Designing a helical minibinder against FliJ

How could a small protein hold on to a surface crowded with charges of both signs? That was the problem posed by the flagellar protein FliJ from Rhodospirillales. The site ran along its helices, where acidic and basic side chains lay among leucines, valines and a tryptophan. A group chosen to attract one residue might repel its neighbour, and covering a greasy patch might mean stripping water from a charge.

The target sequence was: MSGLDQLLRLQKWNLDEKRRQAADLEGLIQRLQGDVARLDAEVAREIEAARNDLQAARVLPPYRAVMASRRERLEQSIADVTIELDRVREEIAETFSDIKKTEQAIQLRQERRRQELARREQIVADEMGLEQHRRNRGKMDS

The starting binder, with 68 residues and two helices facing the site, was: MSSSSSASKDEIAELRKQYASLRASISNTNSSDGGGDDDSEENAAEVIRKAAQLRKLQKKLERLLMAQ

Predicted starting complex, target first:
């Protein structure tokens, strides 16, 4: 009785661990998105400052080029983590489907076991009736 | 000596510890104080690398638990 039950426990443990892994990746994406938002806010402040400051206006183009490169790297990191998150989500769906198949197999085995036990109990009851009949015959003669 | 089932349980326990350590490291990277003045792209690359390692550990652990 332990084979399918052990498999189900393993599959449920796997599902829980994959859910935790997905949560960790989701948290990383949120943090990286926050980094993008903070970078965008910094660039916006520097653009506004440059409207009233000739020295700031002179350095704005190379500064914006550096910040655009940083932004592109952050966006690439978000994309890479998203690919990993999608992969984990596919594994979660696959594991959930496997859990349902295992539960169905356990249910079918339990149904067959109940039917087998009921049939064996009927056979034992029939044998006990025959044995009782033999004993009663011996007592009536004496 | 014949505790092959005990040897597998020891390996499973070690792998669970390694998995928990890796996931804790990822969670620490996501905390507010992780790499505050450091490059966020470097931290993200490290987390992705660790996520790939987690996947390998998960697969190995899955195989060992199924053989149990």

All the complexes were modelled by computer, so the structures and binding outcomes were predictions rather than measurements. Each trial made one substitution in the binder and was compared with the baseline, the best design up to that point.

In the first trial, A52R was predicted to improve binding by a large margin. Ala52, on the binder's second helix, had made no lasting contact. Arginine lay against the target's Glu84 and formed a salt bridge with it, which presumably outweighed the positive charge of the target's Arg87 nearby. Elsewhere, the binder's Tyr19 and Asn30 gained hydrogen bonds, while its Glu41 lost a salt bridge to the target's Arg73. This design became the baseline.

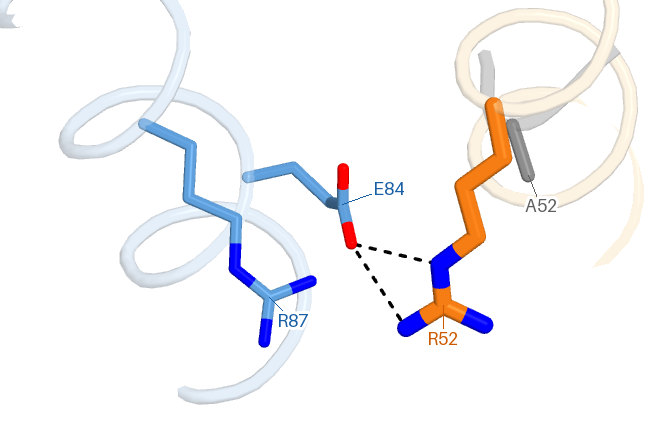
A52R is shown with the target's Glu84 and Arg87, with the old side chain gray, the new one orange and target residues blue. The close-ups each come from a single predicted structure, whose polar contacts are dashed; the discussion ignores those that don't recur across predictions.

A change was next made one helical turn along, R55V, and the predicted outcome was a steep decline. Arg55 had formed salt bridges with the target's Glu84 and Glu91. Valine is short and uncharged and could replace neither, a likely reason for the result. The model gave no reliable placement for this variant, so its contacts could not be examined.

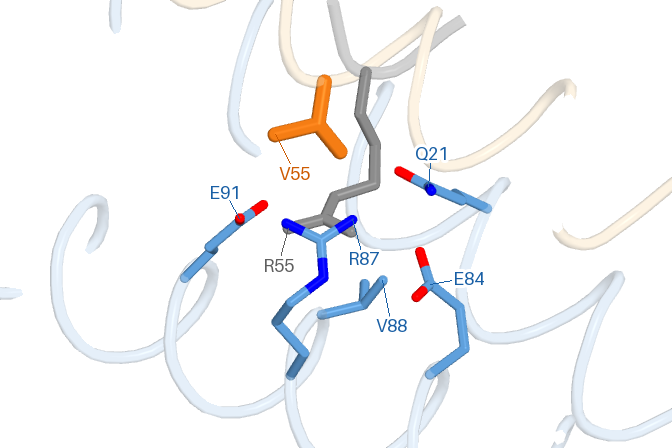
R55V is shown with the target's Gln21, Glu84, Arg87, Val88 and Glu91.

The sequence containing E62R was predicted to bind much more loosely. Glu62, further along the second helix, had hydrogen-bonded to the target's Asn14, whereas arginine paired with the target's Glu94. The binder also lost the hydrogen bond from Tyr19 to the target's Glu17 and the packing of Arg52 on Glu84. The new salt bridge apparently did not make up for the wider rearrangement.

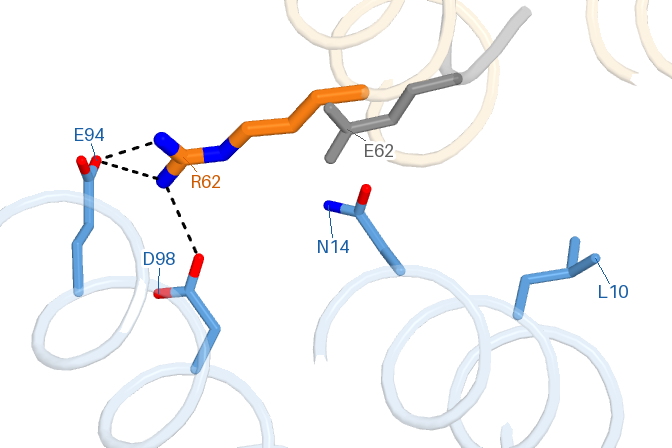
E62R is shown with the target's Leu10, Asn14, Glu94 and Asp98.

The modelled interaction of the S40L variant lost strength against the baseline. Ser40, early in the second helix, had hydrogen-bonded to the target's Asp35. Leucine rested against Leu32 and Asp35 instead. Replacing a carboxylate's hydroxyl partner with hydrocarbon was plausibly a poor exchange.

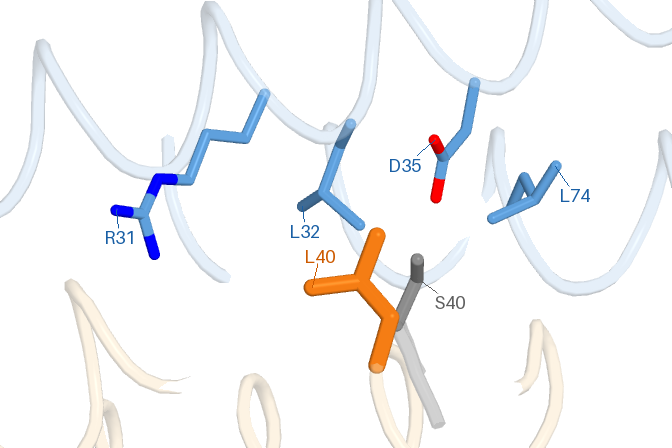
S40L is shown with the target's Arg31, Leu32, Asp35 and Leu74.

On the first helix, R23I was expected to impair binding severely. Arg23 had made a salt bridge with the target's Glu17, despite lying close to the target's Arg20. Isoleucine still touched Glu17 but could not answer its charge, and the binder's Tyr19 and Asn30 lost hydrogen bonds too. The ion pair seemed to be worth more than relief from the neighbouring positive charge.

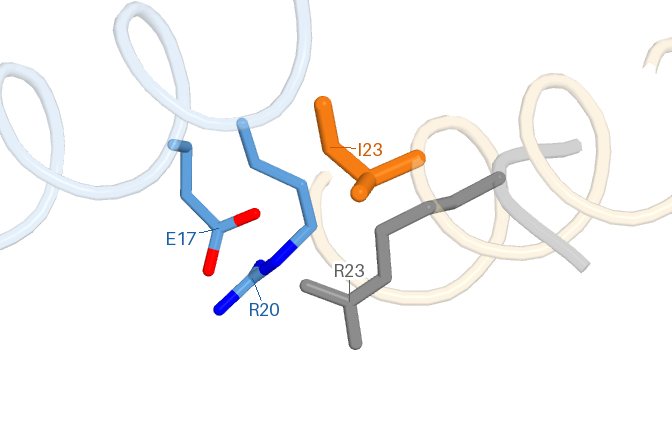
R23I is shown with the target's Glu17 and Arg20.

The next substitution was A51D, and the computed outcome was a decline. Ala51, on the second helix, had only grazed the target's Leu25. Aspartate put a negative charge near the target's Glu84, the partner of the binder's Arg52 and Arg55, so repulsion was a reasonable explanation.

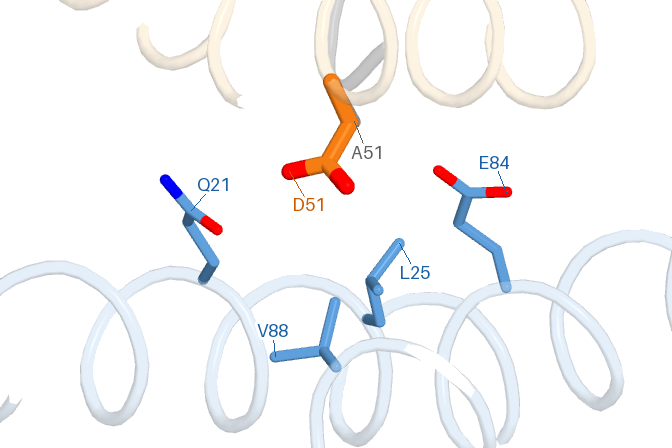
A51D is shown with the target's Gln21, Leu25, Glu84 and Val88.

The sequence containing R23M was expected to bind far more loosely. Methionine lay along the target's Arg20 and Gln21, but the salt bridge to Glu17 was gone, as was the hydrogen bond from the binder's Tyr19 to that glutamate. With both a branched and a flexible hydrophobic residue faring badly, the inference was that position 23 needed arginine's charged tip.

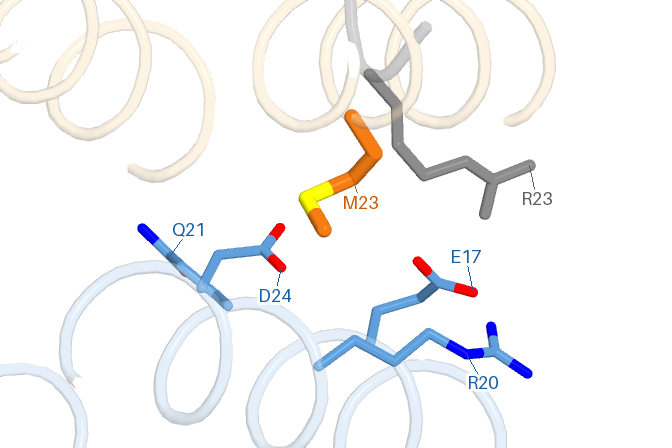
R23M is shown with the target's Glu17, Arg20, Gln21 and Asp24.

The R52M variant lost a great deal of predicted strength against the baseline. Methionine keeps much of arginine's length but cannot form its salt bridge with the target's Glu84. No dependable arrangement of the complex emerged. Together with the poorer showing of the original alanine, this suggested that the benefit at position 52 depended on charge.

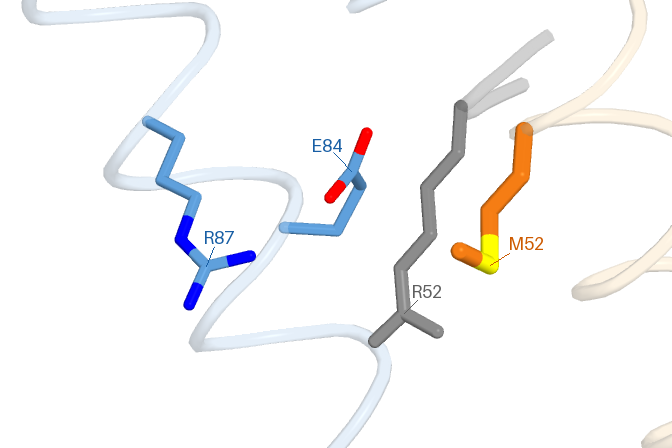
R52M is shown with the target's Glu84 and Arg87.

E41L was predicted to impair binding. Glu41, on the second helix, had rested against the target's Arg73 and Leu74, and leucine did the same, so the contacts did not explain the result. Glutamate may have offered a general attraction to Arg73 even without a steady salt bridge.

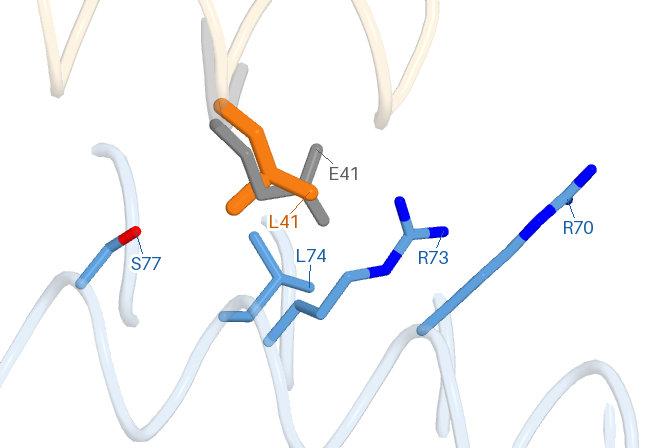
E41L is shown with the target's Arg70, Arg73, Leu74 and Ser77.

Another change was made to the second helix, V47D, and the predicted outcome was a decline. Val47 had sat against the target's Leu28. Aspartate kept that contact and added a salt bridge to the target's Arg31, but the binder's Asn30 lost its hydrogen bond to Arg31, and its Asp37 lost contact with the target's Arg70. Pressing a carboxylate against a leucine may have cost more than the ion pair returned.

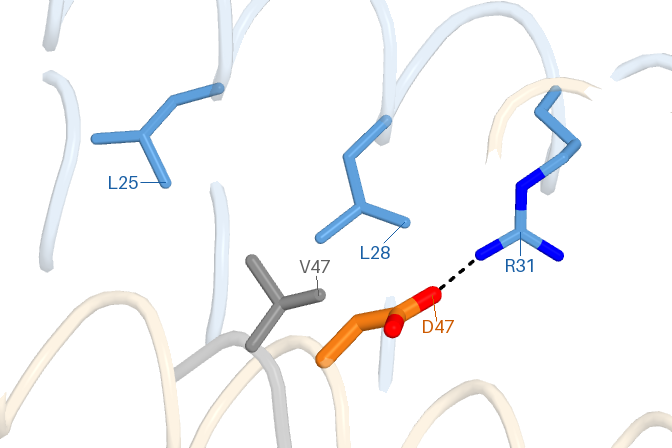
V47D is shown with the target's Leu25, Leu28 and Arg31.

The sequence containing Y19L was predicted to bind much more loosely. Tyr19, on the first helix, had been doing two jobs, packing against the target's Trp13 and Glu17 and hydrogen-bonding to Glu17 and Gln21. Leucine kept only the Trp13 contact, which suggested that a greasy side chain alone was insufficient here.

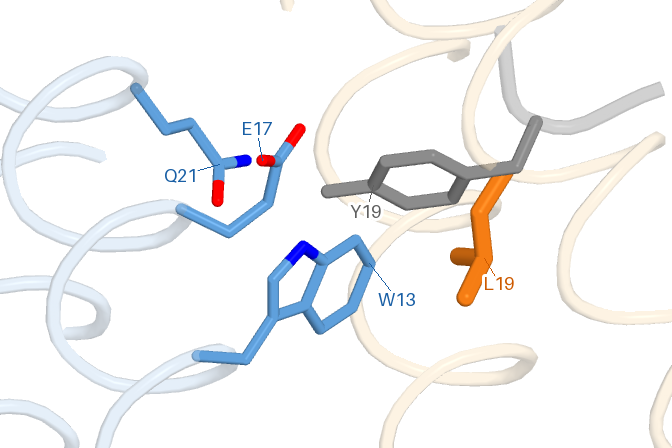
Y19L is shown with the target's Trp13, Glu17 and Gln21.

The computed interaction of the L54Y variant fell far below that of the baseline. Leu54, on the second helix, had lain against the target's Gln21. The larger, stiffer tyrosine may not have fitted, but the model could not place this binder with confidence, so crowding remained a guess.

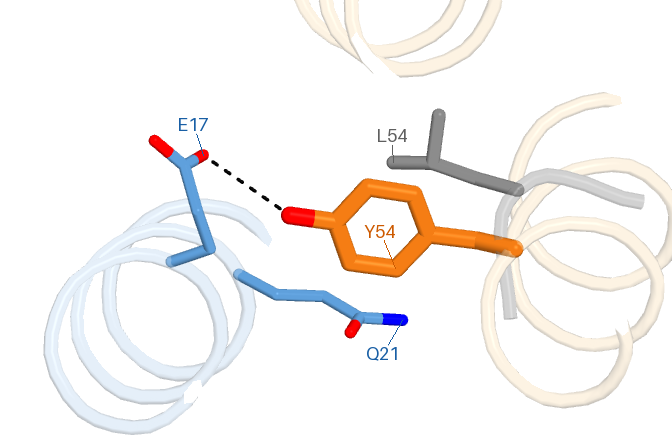
L54Y is shown with the target's Glu17 and Gln21.

Y19H was expected to impair binding. The histidine ring preserved tyrosine's packing against the target's Trp13 and Glu17, but not its hydrogen bonds, and the binder's Gln58 and Glu62 lost hydrogen bonds to the target's Asn14. The setback was smaller than with leucine, consistent with a ring doing part of the work and tyrosine's hydroxyl adding to it.

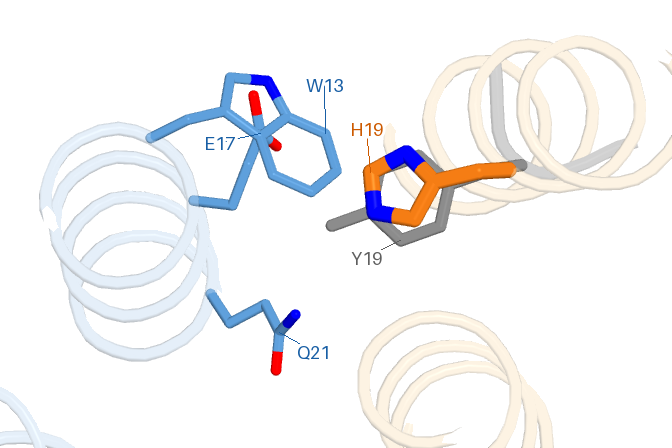
Y19H is shown with the target's Trp13, Glu17 and Gln21.

A change was then made on the first helix, N30L, and the predicted outcome was an improvement. Asn30 had touched and hydrogen-bonded to the target's Arg31. Leucine settled against the target's Asp24 and Leu28, while a backbone hydrogen bond maintained the link to Arg31. Covering Leu28 with a nonpolar side chain plausibly outweighed the losses elsewhere, which included the bond from the binder's Glu62 to Asn14. This design, carrying A52R and N30L, became the baseline.

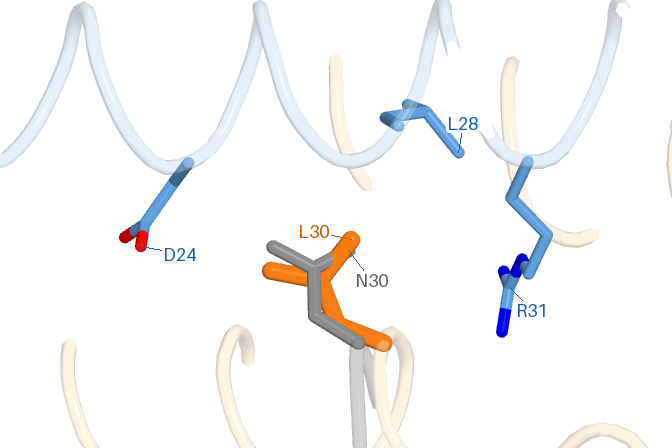
N30L is shown with the target's Asp24, Leu28 and Arg31.

The sequence containing S40L, now on this baseline, was predicted to bind more loosely. Leucine leaned on the target's Arg31 and Leu32 this time, and once more gave up serine's hydrogen bond to Asp35. The same result in two backgrounds strengthened the case that this bond mattered.

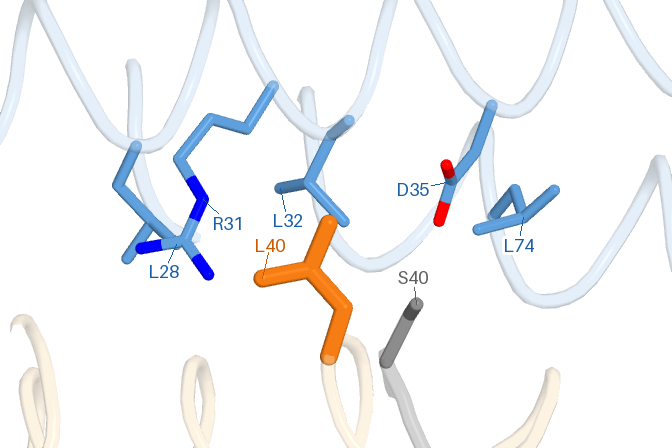
S40L is shown with the target's Leu28, Arg31, Leu32, Asp35 and Leu74.

The N43H variant roughly kept the baseline's predicted strength. Asn43, on the second helix, had only brushed the target's Arg31, and histidine found no lasting partner. There seemed to be little at stake at this position, and the asparagine stayed.

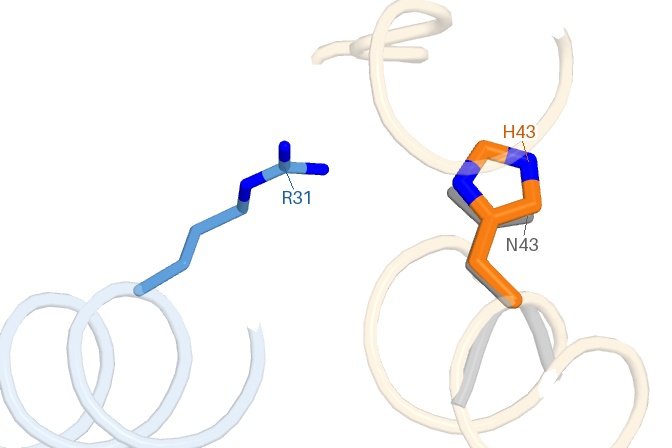
N43H is shown with the target's Arg31.

I26V was predicted to improve binding. Ile26, on the first helix, had made only marginal contact with the target's Asp24, and so did valine, leaving no local explanation. Further away, the binder's Arg55 gained packing on the target's Val88, and its Leu61 on Leu10 and Trp13, while its Gln58 left Trp13. The smaller side chain may have let the helices settle differently. The substitution was kept.

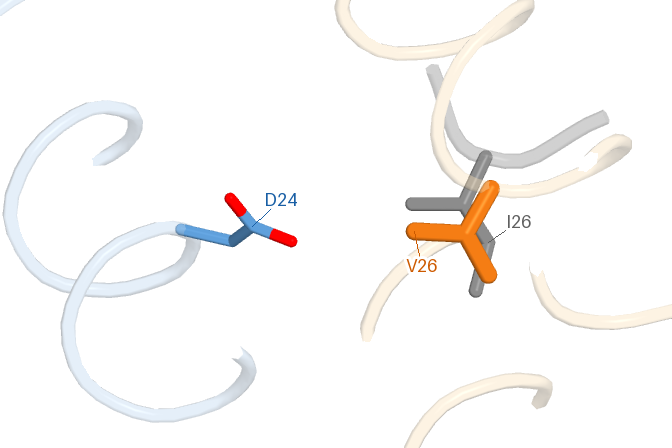
I26V is shown with the target's Asp24.

The best design overall thus carried I26V, N30L and A52R. It was predicted to bind far better than the starting binder, and its interface was modelled with confidence.

Its sequence was: MSSSSSASKDEIAELRKQYASLRASVSNTLSSDGGGDDDSEENAAEVIRKARQLRKLQKKLERLLMAQ

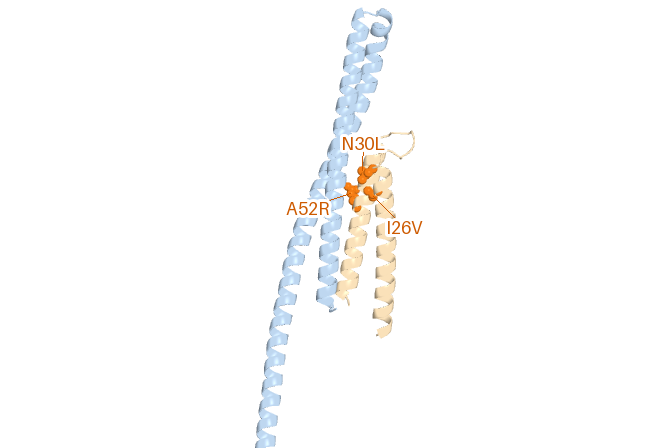
The whole final complex is shown with the target pale blue, the binder pale orange and the side chains that differ from the start as orange spheres.

So what did this target want? Above all, the predictions favored long, positive side chains facing its acidic residues. The binder's Arg52 and Arg55 engaged the target's Glu84 and Glu91, and the binder's Arg23 paired with Glu17 or, in the final complex, Asp24. They also favored hydroxyl groups at two binder positions: tyrosine at 19, which combined packing on the target's Trp13 with hydrogen bonds to Glu17 and Gln21, and serine at 40, opposite Asp35.

Nonpolar residues were favored around the target's Leu28, with leucine at binder position 30 and valine at 47. The models also preferred leucine at 54, valine at 26 and glutamate at 41 and 62 over the alternatives tried. The binder's Ile48, Gln58, Leu61, Leu65 and Met66 contributed contacts as well, but were never varied.

The predictions argued against making the interface arginines hydrophobic, putting an acid beside the target's Glu84 or against its Leu28, and placing a bulky ring at binder position 54. Nor did they reward every new salt bridge: those made from binder positions 47 and 62 came with losses among existing contacts and with weaker predicted binding.